The target was a YgjP-like metallopeptidase domain-containing protein from Campylobacterales.

Target sequence: MRVEYGTETIEFKITRSKKAKNTYITVDRDNGVVVKAPEGVLDDEIASMVKSKAKWIVQKLEEVGSEVEHGEIVTGSRLFYLGKSYYVEIIRQNRKDIEVTFIHSKFKIYTPKHYNQIELNEAIDRFYKQKAEEKITKLVKKFSATMKLYPEYVGFRKSKTKWGSCSQRDRITFNPEVMKLSSSLIEYVVIHELAHIAYKNHSKEFWKLIKKYMSDYTEKEKQLRVFEKKV

Starting nanobody (VHH), numbered sequentially along the chain: QVQLVESGGGLVQAGGTLKLSCAASGSISSIDLMAWYRQAPGKQRELVASINIFGDPDYADSVKGRFTISKDNAENTLYLRMNSLKPEDTAVYYCKALRWEGNRFPRYWGQGTQVTVSS

Predicted complex (target, then binder):
């Protein structure tokens, strides 16, 4: 939906929830303008509220725009993939959706003529998730058999603080951004999470198990800390 | 889905030999782990032996040296050769498989076959 405010056009999405008691507006880098409303609130009522808050919304969009400039992806940007940093080329076309491809050691990102950085980052996130699903599934099958430790479930969820996790019920979740790591570090992350099937804490026994299947694990831990400073 | 059918159970004298079979409804070359479990009356089901996709076996301490697990990918069949049988080996023996299916390792069980070892 959209509303007019002076020379500005404010585009927004509406999300209805039976748990919501009030209508509220969020503005963030990844989602843009989102209105969360109770189920009974009409679209016209929401549009009137957005218009009444238009000054604040425009100001928040400018603030978020400044923040995005520090992480903006354009032709000449670089993205990590499998431990290396690669050139990004943005190619504008007559198309509806953003397509992220990796070919000949660079990223080619095909875009509509008009797009925003939120849409672009979402497309990049989908690329990393797809690649993680492909690579991690193969590694989990391989190392599950080798280590004789079989997870109940494997999922993928982006995280700011973790490369992976393992629940008490052996449900393992990987951060799709593991695809930025080198292949050997990705293997280490997989072995680490599988070892949690046997030992839920970082006990002496846990590290003994890790060492059995990756004898240079201390070097891998060091490499991860160095890489985390780069991203 | 994987269907498993056990056979080869029966009555045998102590010290005797028995060979159990578990026929699978599809190719076992894609099954990540196959195993034999047993359950004696009044006891919990326990692992007897397992074999992974690489053919690496594992055994419970109580059966090491007496039992041999193997699989035949061409026949889609898991085996358990049981030598030097003892009365305490008397149980219903179950076949188990687990196979990667998307993002899970679902577990599949057979119906079981009775093994009775007389003194």
């Amino acid at each position: 939906m959209r509303v007019e405010y002076g020379t500005e056009t404010i585009e927004f999405k509406i999300t209805r929830s039976k748990k919501a008691k009030n209508t509220y507006i969020t503005v963030d880098r990844d989602n843009g303008v989102v209105v969360k409303a109770p189920e009974g609130v009409l679209d016209d009522e929401i549009a009137s509220m957005v218009k009444s808050k238009a000054k604040w919304i425009v100001q928040k969009l400018e603030e978020v725009g400044s923040e995005v400039e520090h992480g903006e992806i354009v032709t000449g940007s670089r993205l990590f993939y499998l431990g290396k940093s690669y050139y990004v080329e943005i190619i504008r076309q007559n198309r509806k959706d953003i397509e992220v491809t990796f070919i000949h050691s660079k990223f080619k990102i095909y875009t509509p003529k008009h797009y925003n950085q939120i849409e672009l980052n979402e497309a990049i996130d989908r690329f990393y998730k797809q690649k993680a699903e492909e690579k991690i599934t193969k590694l989990v099958k391989k190392f599950s058999a080798t280590m004789k430790l079989y997870p109940e479930y494997v999922g993928f969820r982006k995280s700011k603080t973790k490369w992976g996790s393992c629940s008490q019920r052996d449900r393992i979740t990987f951060n799709p951004e593991v695809m930025k790591l080198s292949s050997s570090l990705i293997e280490y992350v997989v072995i680490h999470e599988l070892a949690h099937i046997a030992y839920k804490n970082h006990s002496k026994e846990f590290w003994k198990l890790i060492k059995k299947y990756m004898s240079d694990y201390t070097e891998k831990e060091k490499q991860l800390r160095v890489f985390e400073k780069k991203v | 889905q994987v269907q498993l059918v056990e056979s080869g159970g029966g009555l045998v004298q102590a010290g005797g030999t028995l060979k159990l079979s578990c026929a699978a409804s599809g190719s076992i070359s894609s099954i990540d782990l196959m195993a034999w479990y047993r359950q004696a009356p009044g006891k919990q089901r326990e692992l007897v032996a397992s074999i992974n996709i690489f053919g690496d076996p594992d055994y419970a301490d109580s059966v090491k040296g007496r039992f041999t697990i193997s699989k035949d990918n061409a026949e889609n069949t898991l085996y358990l050769r049981m030598n030097s049988l003892k009365p305490e080996d008397t149980a219903v023996y179950y076949c188990k498989a687990l196979r990667w299916e998307g993002n899970r390792f679902p577990r599949y069980w057979g119906q079981g076959t009775q093994v009775t070892v007389s003194s």

All structures here were predicted, and the binding outcomes were computed from them rather than measured.

The first mutant carried Gly102→Ser in the binder's CDR3, a replacement predicted to be about neutral for affinity. Gly102 had only grazed the target's Thr137, and serine made no consistent contact with the target. The added hydroxyl apparently found no partner, and the starting design was kept.

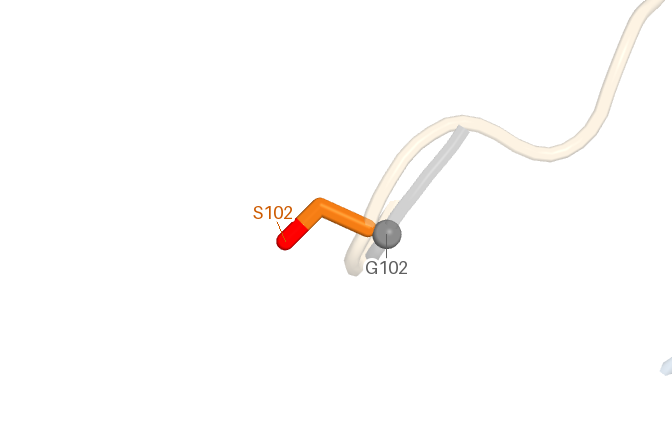
Gly102→Ser, with no target residue near enough to draw; close-ups show the old side chain in gray, the new one in orange and target residues in blue. These views use one predicted model apiece and draw its polar contacts as dashes; the text goes by what most predictions agree on, which may be fewer bonds.

With Gly102→Val, predicted binding deteriorated sharply against the starting design. Where glycine had brushed the target's Thr137, valine could not be placed reliably, so contacts offered no explanation. A β-branched side chain may have been hard to fit into a loop position that accepted glycine and serine.

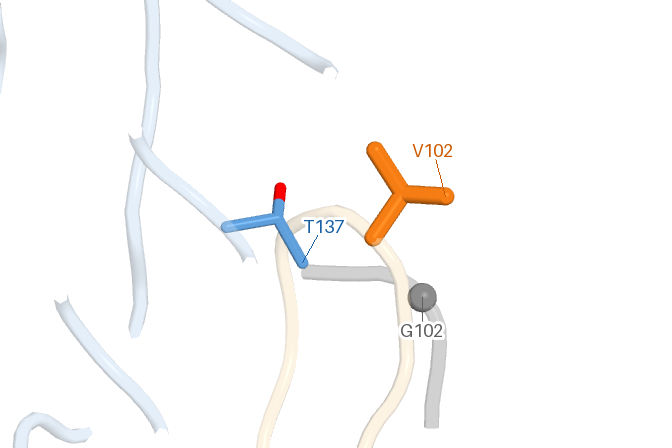
Gly102→Val, shown with the target's Thr137.

When the binder carried Phe54→Leu in CDR2, its predicted affinity rose. Both side chains rested against Ala145 on a target helix, so the gain came without a new partner. Alanine offers only a methyl group, and the smaller, aliphatic leucine may have fitted around it better than a flat ring. This mutant became the best design so far.

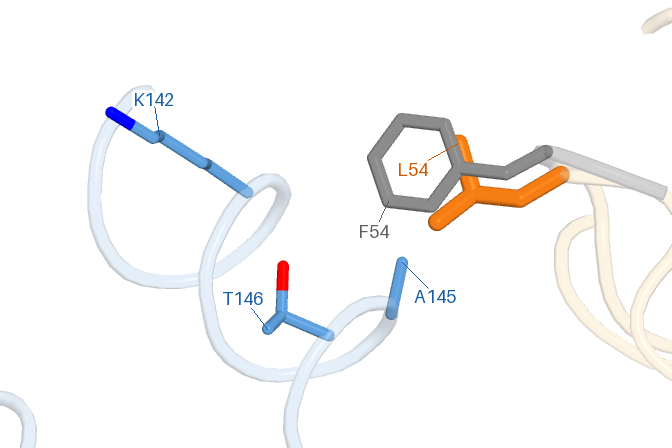
Phe54→Leu, shown with the target's Lys142, Ala145 and Thr146.

The Ile53→Ala mutant, changed at the neighboring CDR2 position, was predicted to associate with the target less readily than the best design so far. Ile53 had made glancing contact with the target's Ala145, which alanine did not maintain. Either that small hydrophobic contact mattered or isoleucine helped to shape the loop. Ile53 stayed.

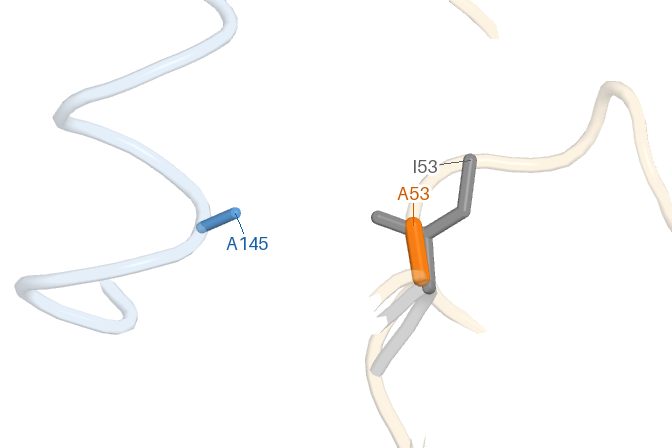
Ile53→Ala, shown with the target's Ala145.

Leu33→Asp in CDR1 and Phe105→Tyr in CDR3, made together, were predicted to enhance affinity over the best design so far. Asp33 lay against the target's Tyr150, as leucine had. Tyr105 kept phenylalanine's packing with target residues Ser144, Tyr150 and Pro151 and its main-chain hydrogen bond with Glu152. Elsewhere, the binder's Asp56 gained a backbone hydrogen bond to the target's Lys148. Both replacements added polarity, which may have suited this partly polar surface, but this mutant alone could not separate their effects. Both were carried forward.

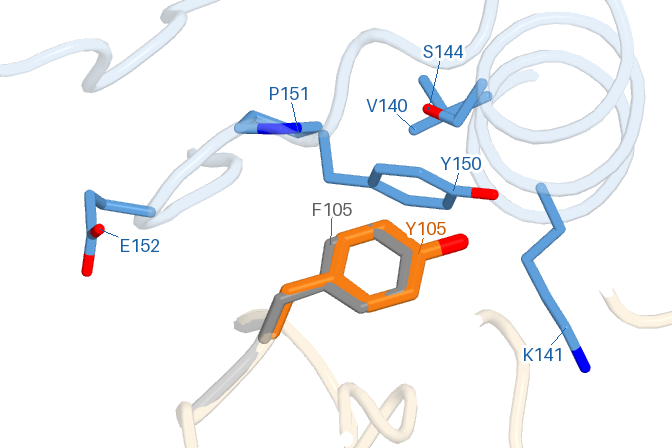
Phe105→Tyr, shown with the target's Val140, Lys141, Ser144, Tyr150, Pro151 and Glu152.

Asp33→Trp was expected to leave the binder less able to bind than the best design so far. Tryptophan still met the target's Tyr150, but the contacts of CDR2 changed: the binder's Asp56 and Pro57 lost their backbone hydrogen bonds to the target's Lys148, while its Asp58 gained a salt bridge to that lysine. The bulky indole may have nudged the binder out of position. Asp33 was retained.

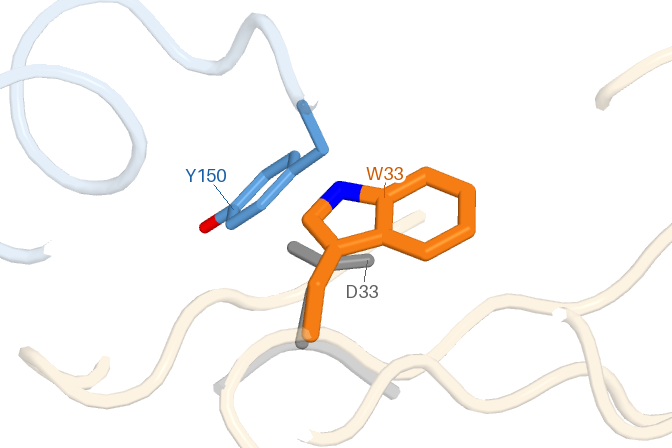
Asp33→Trp, shown with the target's Tyr150.

The Leu98→Tyr replacement in CDR3 greatly reduced predicted affinity. Like leucine, the new tyrosine sat against the target's Tyr150, but the binder's Asp32 lost its backbone hydrogen bond to that residue and Asp33 formed a hydrogen bond to it instead. Binder side chains already surrounded Tyr150, so another large ring probably crowded the site. Leu98 stayed.

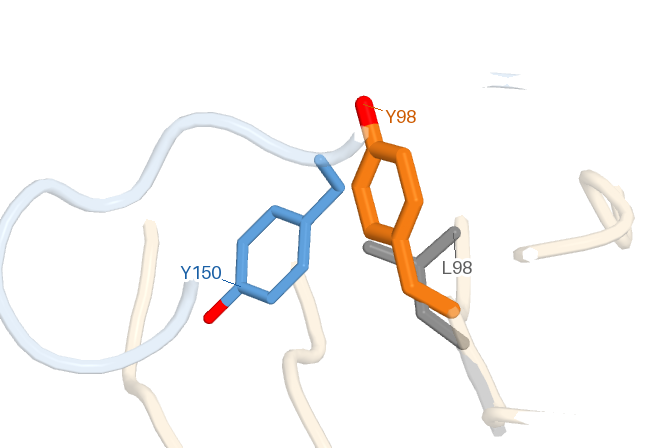
Leu98→Tyr, shown with the target's Tyr150.

With Arg104→Leu in CDR3, computed binding fell far below that of the best design so far. Arg104 had been close to the target's Arg171, a potentially repulsive pairing, and leucine removed the charge and packed against the target's Tyr153. The binder's Asn103 gained a hydrogen bond to the backbone of target Val154, while its Asp56 lost the bond to target Lys148. These contacts did not explain so large a drop. Arginine may have been useful near the target's acidic Glu152, its salt-bridge partner in the starting design, and it was kept.

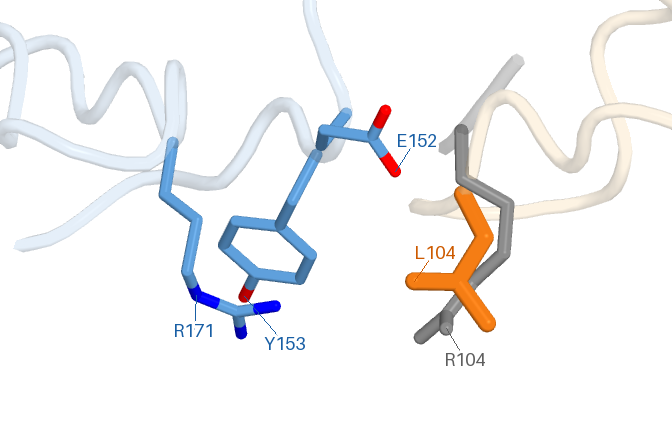
Arg104→Leu, shown with the target's Glu152, Tyr153 and Arg171.

When the binder carried Asp33→Gly, its predicted affinity held about steady. Glycine only skimmed the target's Tyr150, and the binder's Asp56 and Pro57 lost their backbone hydrogen bonds to target Lys148. In exchange, the binder's Asn52 packed against target Ala145 and its Tyr105 formed a main-chain hydrogen bond with target Pro151. Side-chain packing at position 33 thus seemed dispensable, perhaps because other contacts compensated. The best design so far kept Asp33.

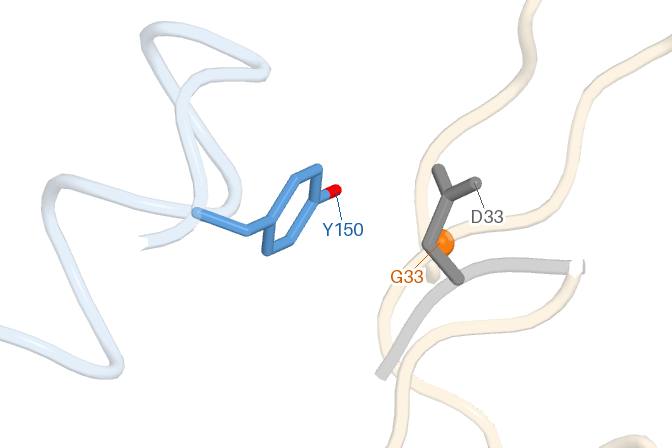
Asp33→Gly, shown with the target's Tyr150.

A mutant combining Asn103→Gly and Arg104→Tyr was predicted to associate less readily than the best design so far. Gly103 preserved the main-chain hydrogen bond with the target's Val154, which needs no side chain, but gave up asparagine's packing on target Tyr153. Tyr104 leaned on that ring instead and removed the positive charge near target Arg171. The binder's Pro57 also lost its backbone bond to target Lys148. A looser loop, the missing arginine or both could have been responsible, and neither replacement was kept.

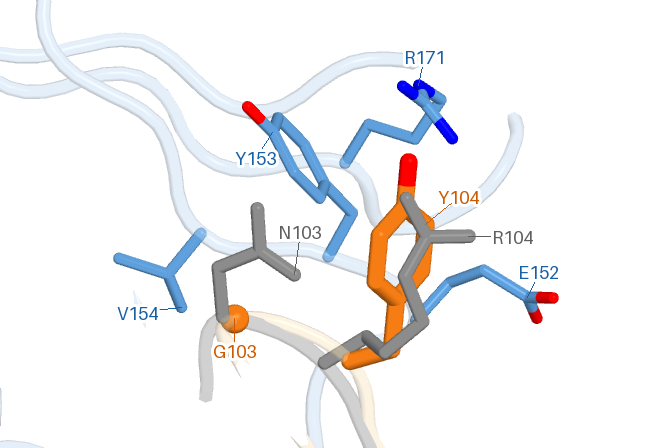
Asn103→Gly and Arg104→Tyr, shown with the target's Glu152, Tyr153, Val154 and Arg171.

Asp33→Ile, compared with the best design so far, was predicted to reduce affinity. Contact with the target's Tyr150 persisted, but polar contacts shifted toward CDR3. The binder's Asn103 and Tyr105 gained hydrogen bonds to the target backbone at Val154 and Pro151, and its Arg107 gained a salt bridge with target Asp170. Meanwhile, the binder's Asp32, Asn52 and Asp56 lost hydrogen bonds to the target's Tyr150, Ala145 and Lys148, respectively. Taken with the tryptophan and glycine mutants, this suggested that hydrophobic bulk was unwelcome at position 33. Aspartate remained.

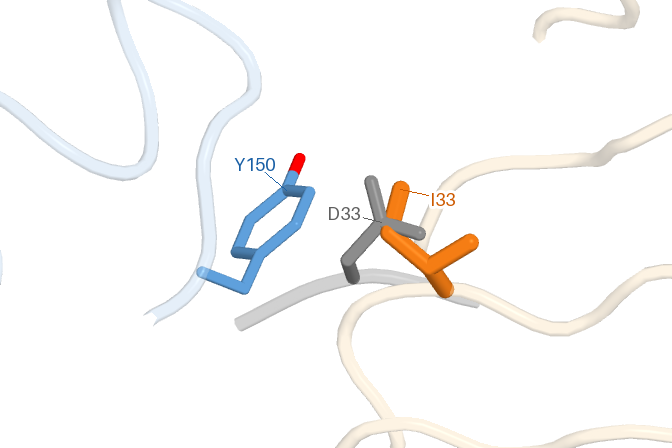
Asp33→Ile, shown with the target's Tyr150.

Arg104→Thr was expected to leave the binder less able to bind the target. Threonine removed the like-charge pairing with the target's Arg171 and settled against its Tyr153, with no contact changes elsewhere. Leucine, tyrosine and threonine had now all reached Tyr153 in mutants that fared worse, although tyrosine was not tested alone. That packing apparently could not make up for arginine's charge or length, and Arg104 stayed.

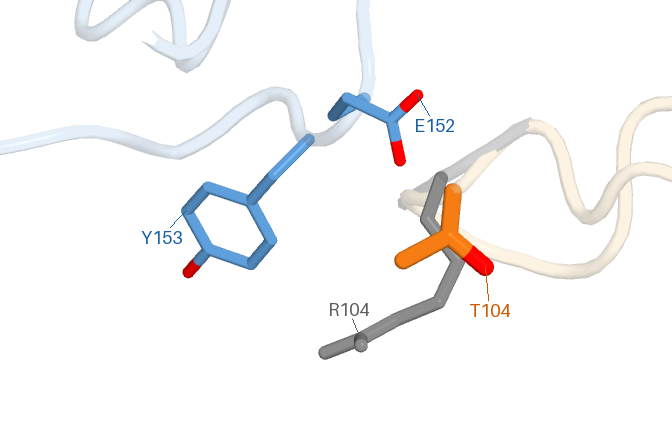
Arg104→Thr, shown with the target's Glu152 and Tyr153.

The Pro57→Asn replacement in CDR2 enhanced predicted affinity. Proline had made a backbone hydrogen bond to the target's Lys148, whereas asparagine made only slight contact with it. Other binder residues engaged the lysine instead, Ser50 through a hydrogen bond and Asp58 through a salt bridge, while the binder's Asp32 lost its backbone bond to target Tyr150. Removing the proline ring may have freed CDR2 to arrange its oxygen atoms around the lysine's positive charge. This mutant became the best design so far.

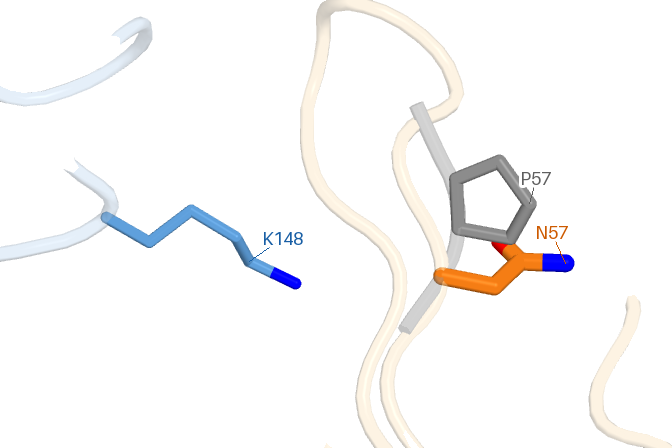
Pro57→Asn, shown with the target's Lys148.

With Trp100→Phe and Pro106→Leu together in CDR3, modelled binding deteriorated against the best design so far. Trp100 had spanned the target's Thr137, Val140, Lys141 and Val154, and the smaller ring no longer packed on Val140. Neither proline nor leucine at position 106 had a lasting contact with the target. The target's Lys148 also lost its hydrogen bonds with the binder's Ser50 and Asp56 and its packing with Asn52. The cost could not be assigned to either replacement from this mutant, and both were dropped.

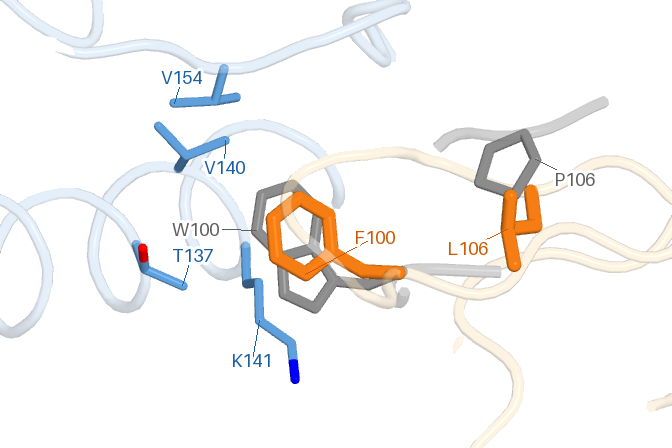
Trp100→Phe and Pro106→Leu, shown with the target's Thr137, Val140, Lys141 and Val154.

When the binder carried Trp100→Phe alone, its predicted affinity fell. Phenylalanine stayed against the target's Thr137 and Lys141 but lost Val140 and Val154. The same CDR2 contacts with target Lys148 disappeared, although the binder's Asp32 regained its backbone bond to target Tyr150. Shrinking this ring was therefore harmful by itself, probably because the full indole was needed to bridge the target's helix and strand. Trp100 was retained.

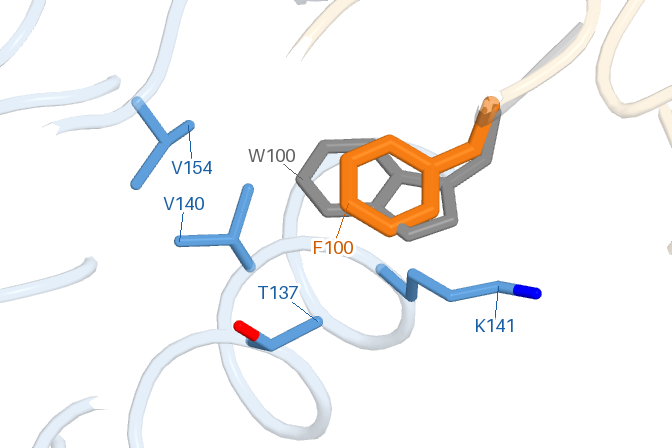
Trp100→Phe, shown with the target's Thr137, Val140, Lys141 and Val154.

The Tyr105→Phe mutant, which restored the starting residue, was predicted to associate less readily than the best design so far. Either ring packed against the target's Ser144, Tyr150 and Pro151, but with phenylalanine the target's Lys148 again lost its hydrogen bonds with the binder's Ser50 and Asp56 and its packing with Asn52. This isolated a benefit of the tyrosine hydroxyl in this background, though the local contacts did not reveal how it acted. Tyr105 stayed.

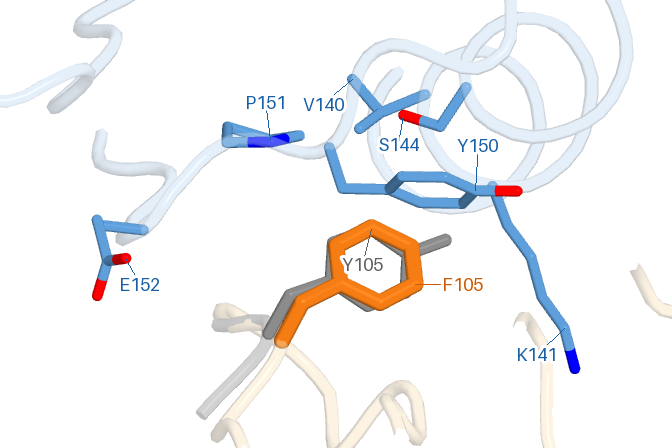
Tyr105→Phe, shown with the target's Val140, Lys141, Ser144, Tyr150, Pro151 and Glu152.

The best design overall combined Leu33→Asp, Phe54→Leu, Pro57→Asn and Phe105→Tyr. It was predicted to bind far better than the starting nanobody, and its interface was modelled with moderate confidence.

Final sequence: QVQLVESGGGLVQAGGTLKLSCAASGSISSIDDMAWYRQAPGKQRELVASINILGDNDYADSVKGRFTISKDNAENTLYLRMNSLKPEDTAVYYCKALRWEGNRYPRYWGQGTQVTVSS

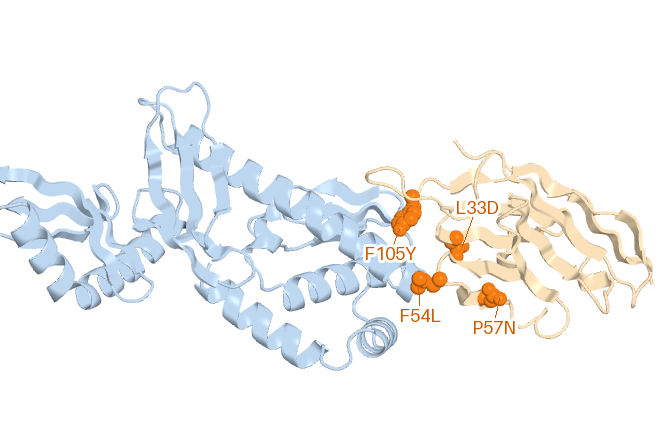
The whole final complex, with the target in pale blue, the binder in pale orange and the side chains that differ from the start as orange spheres.

The predictions favored a binder that covered the target's helix, loop and strand from Thr137 to Val154. In CDR3, they preferred tryptophan over phenylalanine at position 100, where it reached the target's Val140 and Val154, and tyrosine over phenylalanine at 105, against the target's Ser144, Tyr150 and Pro151. The binder's Asn103 paired with the target's strand at Val154, and its Arg107, never varied, formed a salt bridge with target Glu152. Arginine was preferred at 104 despite the nearby positive charge. Beside the target's Tyr150, leucine suited binder position 98, and aspartate or glycine suited 33.

In CDR2, the predictions favored the aliphatic Ile53 and Leu54 near the target's Ala145. They also favored polar and acidic surroundings for the target's Lys148, supplied by the binder's Ser50, Asn52, Asp56 and Asp58, with asparagine in place of proline at 57. The changes to avoid, judging by predicted binding, were above all valine at 102, tyrosine at 98 and leucine at 104, followed by the other replacements tried at 104, hydrophobic bulk at 33 and smaller side chains at 53, 100 and 105.